# Shaping a minibinder against aphid Rpc25

The target is an RNA polymerase III subunit Rpc25 domain-containing protein from Aphidomorpha: MFIVSEFEEVVKVQPNHLEDDQMSRIVIHLNSMLANKVVMNVGLCLSLFDILEIGDSIIYPSEGAYFSKVRFRFIVFRPFVEEILIGKVKSSSSDGAVLTTGFFEDIFVPAANMQNPSRFDVKDKVWVWEYDNCGDTVELHMDIGETVRFRVVSEQFTDTHPGVDSGLLDTGEIATLKSKSPYSIVGTVREPGLGVIGWWTDL

The starting design is an 82-residue minibinder: MSLKEMLKEVVEELGIEADPELIRNEFQSKIKEETGKEYKVRVNRMKDPLFVAVFKDEEILAFVAKEEDGKIEVEFLGAFEN

This is the structural model for those sequences.
Amino acid sequence: MFIVSEFEEVVKVQPNHLEDDQMSRIVIHLNSMLANKVVMNVGLCLSLFDILEIGDSIIYPSEGAYFSKVRFRFIVFRPFVEEILIGKVKSSSSDGAVLTTGFFEDIFVPAANMQNPSRFDVKDKVWVWEYDNCGDTVELHMDIGETVRFRVVSEQFTDTHPGVDSGLLDTGEIATLKSKSPYSIVGTVREPGLGVIGWWTDL
Amino acid sequence: MSLKEMLKEVVEELGIEADPELIRNEFQSKIKEETGKEYKVRVNRMKDPLFVAVFKDEEILAFVAKEEDGKIEVEFLGAFEN
């Protein structure tokens, strides 16, 4: 679920009245730069772990400032494929369900990855597992807000370059295509023990 | 008292919208008061929740804290090696 990743960044250091505050200003700057940001092929950055090295300050006359190269580590959300995670149902549609860990919400369980047999109840807008209990169908609901165990099937990083939206087509009929998230996960609940945690307490 | 419960009490006293640095300081102080240990704590505000990391011995314990329906909810996310 979490990894510690090493980074190196050039940090602008301004003169201050108290030299003992320099470390806390670097910490604040690094967190402001990376916290809640997706780094391509690394993951979602959460918090500074530690500072490994602060290099010598370099003066750039055109900037009128001091710059230092800082080596540091960051706590990163980067689950691995096949990892079992816990989340809550954020929303549901006929296409599947969106899950959340509280800080990350780009987790999708497609309709094909629901328990078998399942149906989407259009009236109640909920996925329903139609469990066969010795000839009797028991309907098990995956309601919004329920705690769900899922397996990571795949992950995707997307370059969201500002110049081009990959969803735009040459046809005059482009409906609004949803922008891709820079980092997203596909999960499954289509296995014994997956789905709503409470489903398995009596089975 | 567990770390989850200590964090919940700190956030309930200060409020979810309090400065993350104030929450960090109070939580670190509460851990020391309850356990005698001086664990390093990191607190950052993500989009909606607070992300909290506690550096306990050889591991890092991760939490989220948020307000749901006027109540503070704290969830433990897991541990990984320091």

The site is mostly strand. The target offers hydrophobic side chains, including F2, L46, F49, I75 and the loop residue F103, alongside polar N36 and S47 and charged R73 and K88. Below, target residues are always marked as such, and all others belong to the binder.

Every structure and binding effect here is computed, and nothing has been measured. Each variant is made from, and compared with, the best design so far: the incumbent.

## The sheet and its connecting loops

What does F55H/F80V do? Prediction: binding is essentially unchanged. H55, on strand 2, still lies against target F49. In the C-terminal loop, the smaller V80 keeps target F2 but loses target I75, which I60 now touches, perhaps compensating. The starting design remains the incumbent.

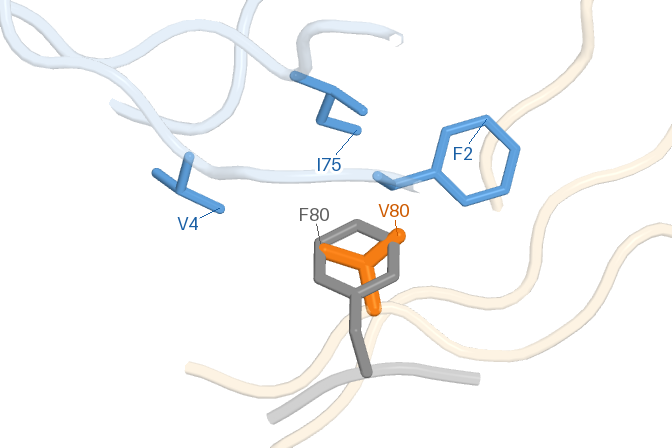
F80V near target F2, V4 and I75, with the old side chain gray, the new one orange and target residues blue. The close-ups each come from a single predicted structure, whose polar contacts are dashed; the text follows the consensus of the predictions, so the two can differ.

How does M46F fare? Prediction: the modelled interaction gets weaker. This loop position meets target N36, L46 and F103 with either side chain, so the contacts do not explain the loss. Methionine stays.

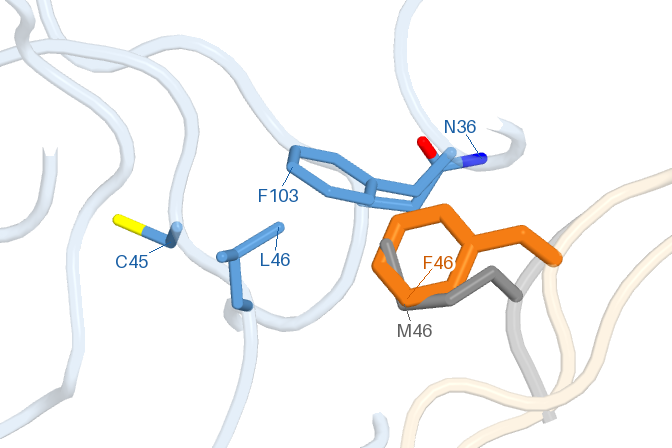
M46F beside target N36, L46 and F103.

What about A18P? Prediction: the modelled interface improves. Neither residue at this loop position makes lasting contact with the target. Elsewhere, K40 gains a hydrogen bond to the backbone of target F49, while P49 leaves target G102. Proline may help indirectly by stiffening the loop. A18P joins the incumbent.

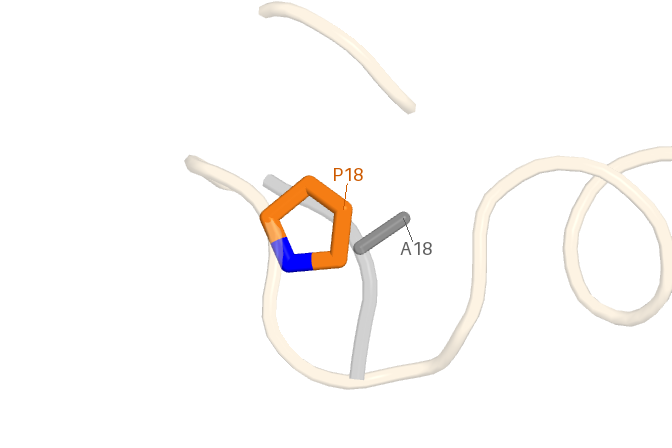
A18P, with no target residue near enough to draw.

What follows from R42W/M46Y? Prediction: the pair is severely damaging. R42, on strand 1, grazes the target around S47 to D50, and M46 rests on target N36 and L46. The variant has no reliable binding pose. Two bulky rings may be hard to accommodate, but their effects cannot be separated.

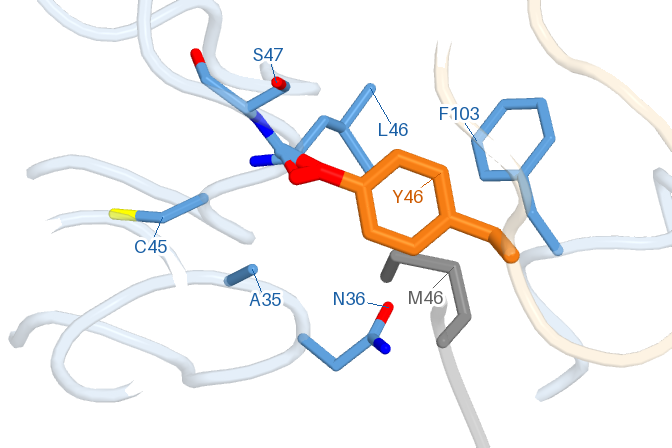
M46Y with target A35, N36, L46 and F103.

## Position 77 and the loop at 49

How does F55H/L77F compare? Prediction: binding is improved. H55 lets go of target F49, and loop residue 77 moves from target F2 and F103 to target T101 and F103. In the shifted pose, K40 and R42 lie against target F49, and R42 hydrogen-bonds to the backbone of target L48. This closer fit of strand 1 may explain the gain, though neither substitution is tested alone. Both enter the incumbent.

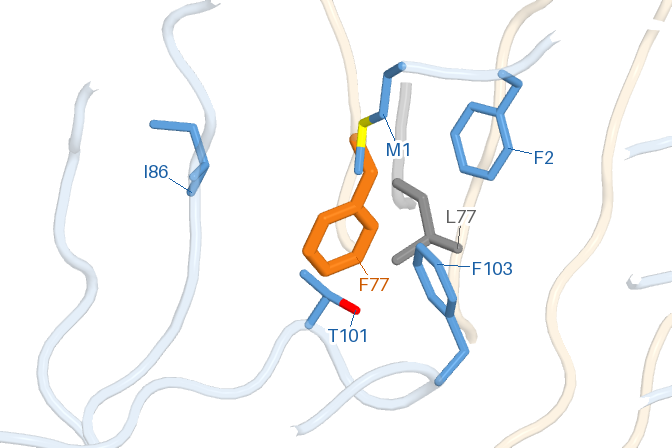
L77F among target F2, T101 and F103.

What comes of E26Y/F77Q? Prediction: the modelled interface deteriorates sharply. Position 26, in helix 2, stays clear of the target. Q77 adds target M1 and F2 and a hydrogen bond to the backbone of target T101. However, the pose shifts, breaking the hydrogen bonds from V43's backbone to target S47 and from N44 to target N36. Either substitution could be responsible.

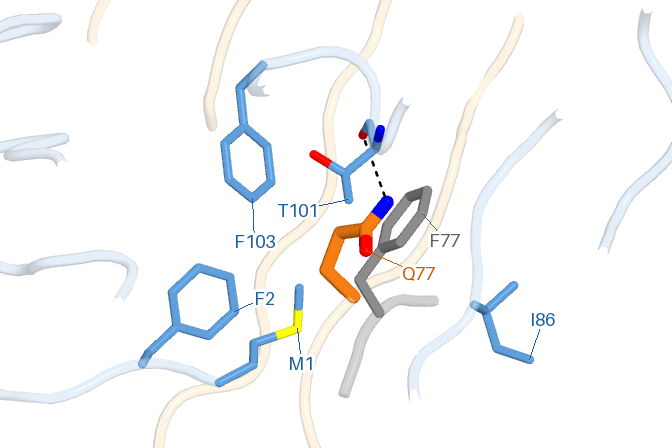
F77Q with target M1, F2, T101 and F103.

And E33D/P49T? Prediction: binding is greatly reduced. Position 33, also in helix 2, makes no sustained contact. Unlike the incumbent's proline, T49 reaches target G102 and hydrogen-bonds to its backbone. Yet the binder moves, and K40 and R42 lose their packing on target F49, which plausibly outweighs the new bond.

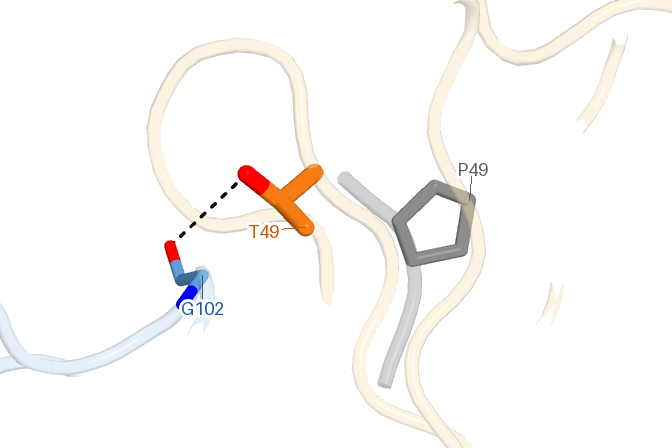
P49T next to target G102.

Where does E75Y/F77D lead? Prediction: the pair strongly impairs binding. Y75, on strand 4, still touches target K88 but cannot form glutamate's salt bridge. D77 trades target T101 and F103 for target F2, and the binder adopts a different pose. Losing a charge pair and placing a carboxylate beside a hydrophobic ring could both be costly.

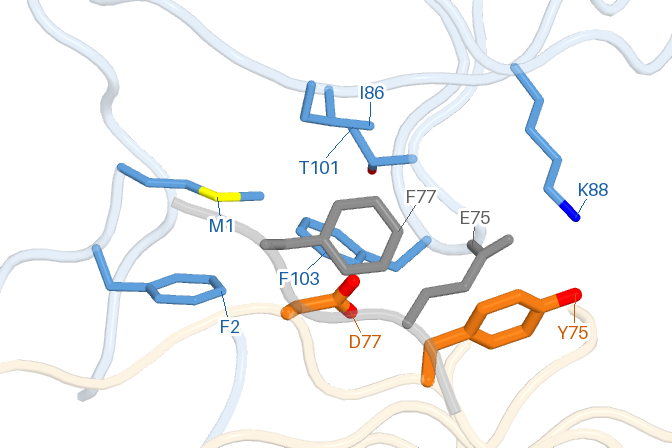
E75Y and F77D with target F2, K88, T101 and F103.

## Strand 1 and the loops at 46 and 77

What is the effect of K40Y/R42K? Prediction: the modelled interaction gets much weaker. Y40 only brushes target F49, where lysine lies firmly against it. R42 hydrogen-bonds to the backbone of both target L48 and F49, while K42 keeps only the latter bond, perhaps because it lacks arginine's forked tip. V43 also loses its bond to target S47.

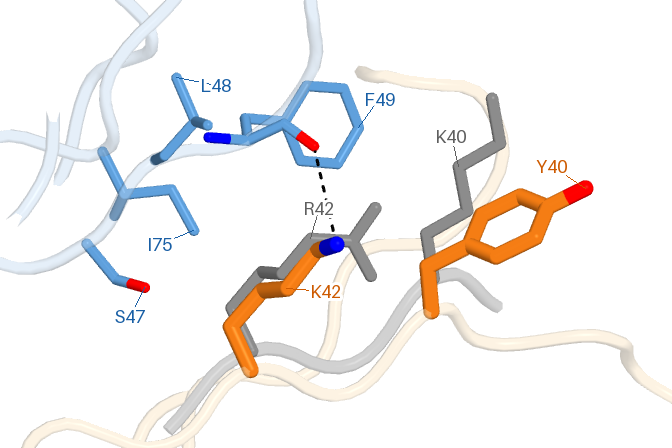
K40Y and R42K along target S47, L48, F49 and I75.

What happens with M46F/F77Q? Prediction: the combination is advantageous. F46 keeps target N36 but releases target F103, and Q77 touches target M1 and F103 in place of T101 and F103. The likely gain lies nearby: A79 now nestles against target I84 and L85, and its backbone hydrogen-bonds to target R149. Both substitutions appeared in losing variants, so their value seems to depend on context. This becomes the incumbent.

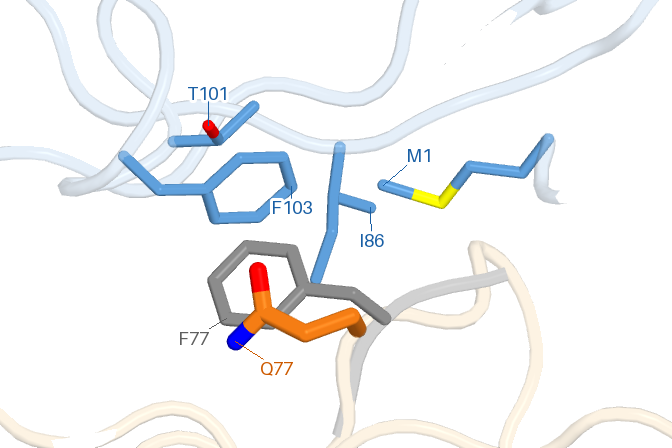
F77Q beside target M1, I86, T101 and F103.

## The C-terminal loop and strand 2

How does E75Q/G78Y perform? Prediction: binding falls steeply. Q75 reduces the salt bridge with target K88 to a hydrogen bond. G78 only skims target I86, whereas Y78 lies on target M1 and F2. The pose shifts, Q77 loses both partners and V43 loses target S47. The tyrosine may displace its neighbor, though the missing charge could matter too.

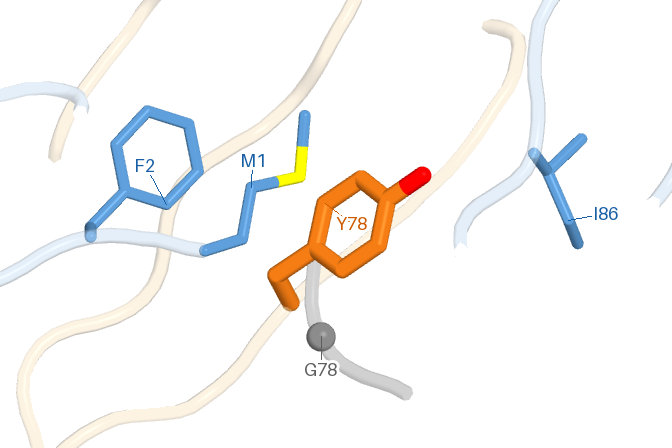
G78Y near target M1, F2 and I86, with the old binder laid onto the new pose.

What does A79I change? Prediction: it is highly damaging. Isoleucine retains target I84 but loses target L85 and the backbone hydrogen bond to target R149. F80 comes away from target I84 and R149, and V43 from target S47. The branched side chain probably keeps the loop from sitting close.

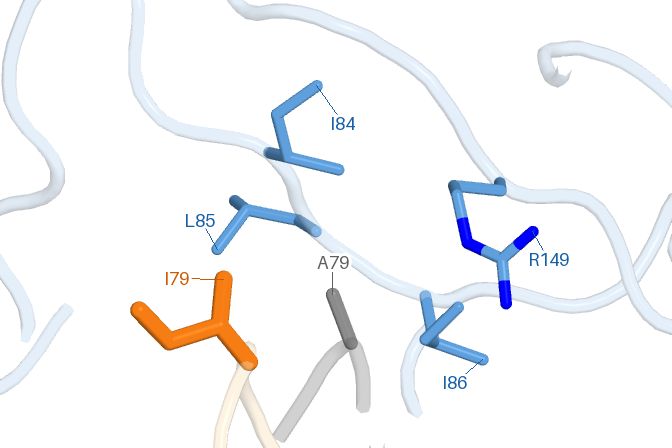
A79I with target I84, L85, I86 and R149.

What about V52A/A79E? Prediction: the modelled interface deteriorates markedly. Shortening V52, on strand 2, removes its contact with target I75. E79 keeps none of alanine's contacts, and the pose shifts. A charged side chain seems ill suited to target I84 and L85, but the loss at 52 may contribute.

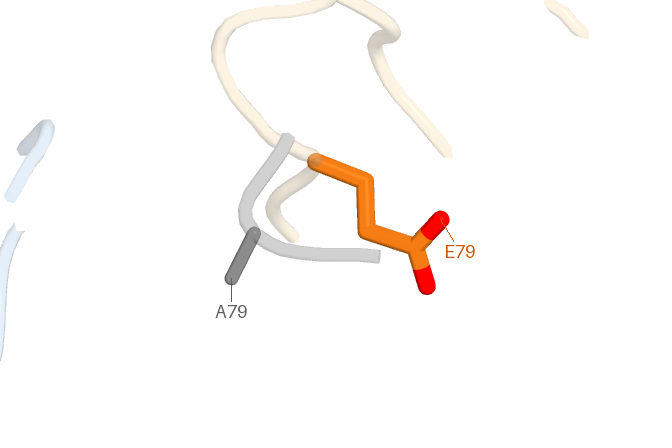
A79E, with the old binder laid onto the new pose and no target residue close enough to draw.

How does L50Y/D57Y turn out? Prediction: binding is drastically reduced. In the incumbent, L50 on strand 2 sits against target L46 and F103, while loop residue D57 forms a salt bridge with target R73. No dependable pose emerges for the variant. Crowding at 50, the lost charge at 57, or both may be the cause.

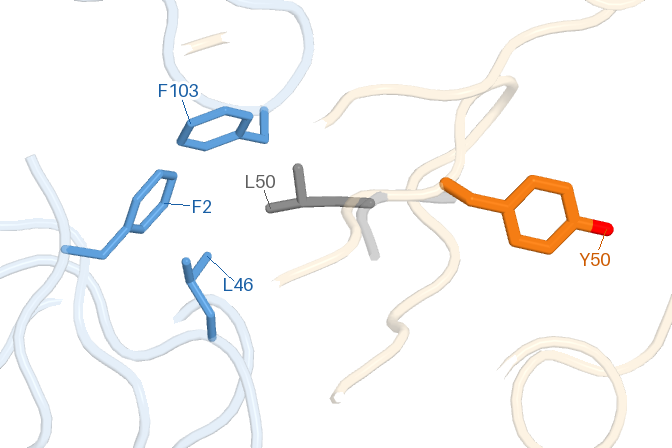
L50Y near target F2, L46 and F103, with the variant laid onto the earlier design's pose.

And A79S? Prediction: the modelled interaction becomes far weaker. Serine adds only a hydroxyl, yet position 79 leaves target I84, L85 and R149. As the pose shifts, K40 and R42 also lose their packing on target F49. Together with the other substitutions here, this suggests the position needs to be both small and nonpolar.

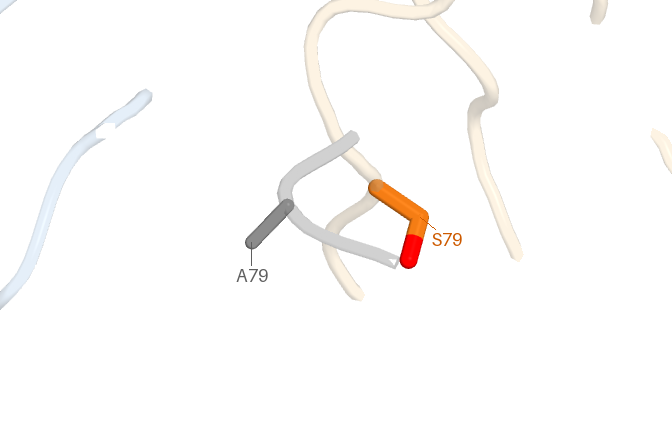
A79S, with the old binder laid onto the new pose and no target residue within drawing range.

## Around strands 1 and 3

What does R45F bring? Prediction: it impairs binding severely. R45, in the loop after strand 1, only grazes target N36, and F45 makes no lasting contact. The pose nevertheless shifts, separating K40 from target F49 and R42 from target L48 and I75. The local contacts do not explain the movement.

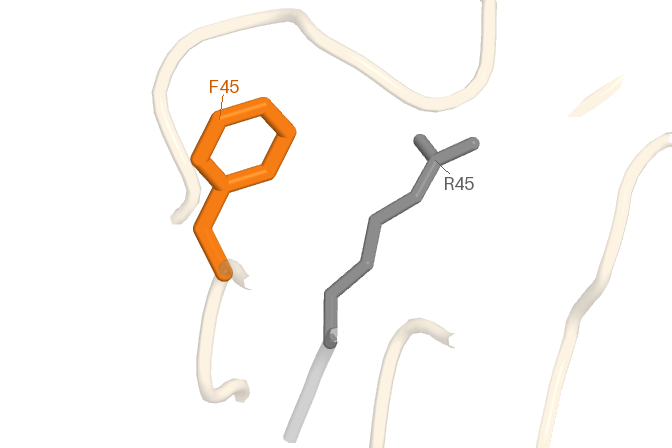
R45F, with no target residue close enough to show.

How does R42K/V43A compare? Prediction: binding is reduced. K42 again keeps target F49 and I75 but misses the backbone of target L48. A43 merely brushes target S47, losing the backbone hydrogen bond. Alanine favors strands less than valine does, so both substitutions may loosen this edge.

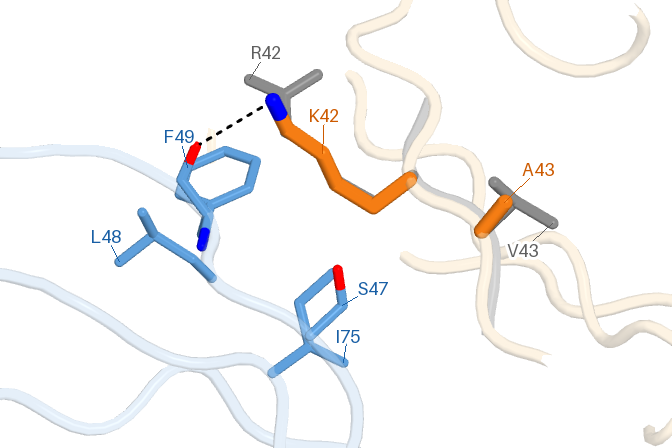
R42K and V43A along target S47, L48, F49 and I75.

What results from D57E/I60Q? Prediction: the pair is very damaging. D57 pairs with target R73, and I60, on strand 3, covers target F2 and I3. The variant yields no trustworthy pose. Glutamate keeps the charge but lengthens its reach, while glutamine puts a polar group at a hydrophobic contact, and either could upset the fit.

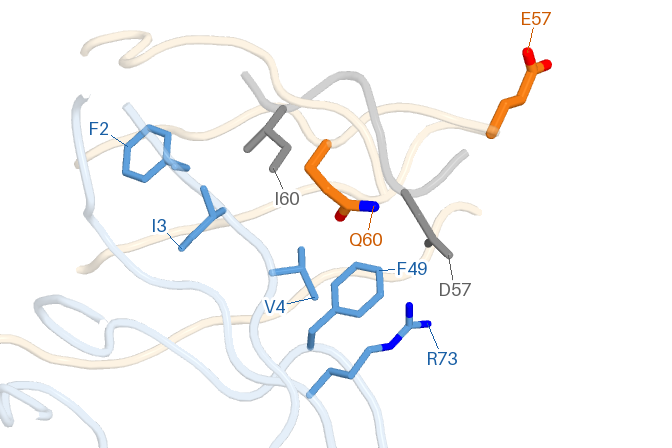
D57E and I60Q with target F2, I3, F49 and R73.

## The assembled interface

The best design carries A18P/M46F/F55H/L77Q relative to the start. Its interface is confidently modelled, and its predicted binding is far better.

Its sequence is: MSLKEMLKEVVEELGIEPDPELIRNEFQSKIKEETGKEYKVRVNRFKDPLFVAVHKDEEILAFVAKEEDGKIEVEFQGAFEN

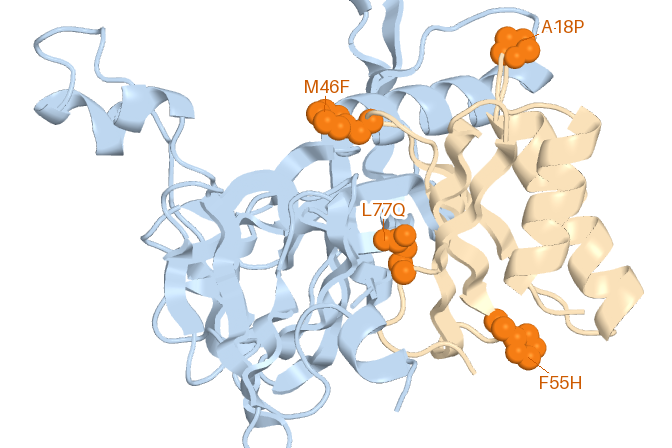
The final complex, with the target pale blue, the binder pale orange and side chains that differ from the start as orange spheres.

## What this target wants

The predictions favor a binder whose strand 1 lies closely along target residues 46 to 49. K40 rests on target F49, R42 bonds to the backbone of target L48 and F49, V43's backbone bonds to target S47, and N44 bonds to target N36 and L46. Many losing variants disturb this edge, even from distant positions.

Beside it, the models favor medium-sized hydrophobic side chains: L50 on target L46 and F103, V52 on target I75, and I60 on target F2 and I3. Acidic D57 and E75 meet target R73 and K88. The evidence for these positions comes from paired substitutions, so their individual importance is uncertain.

The clearest predicted preference is alanine at 79, against target I84 and L85, with its backbone bonded to target R149 and F80 alongside. Proline is favored at 18, away from the interface, and F46 and Q77 are favored as a pair.

The predictions argue against larger or polar side chains at 79, phenylalanine at 45, lysine at 42 in the combinations tried, and gaining a local contact at the expense of strand 1.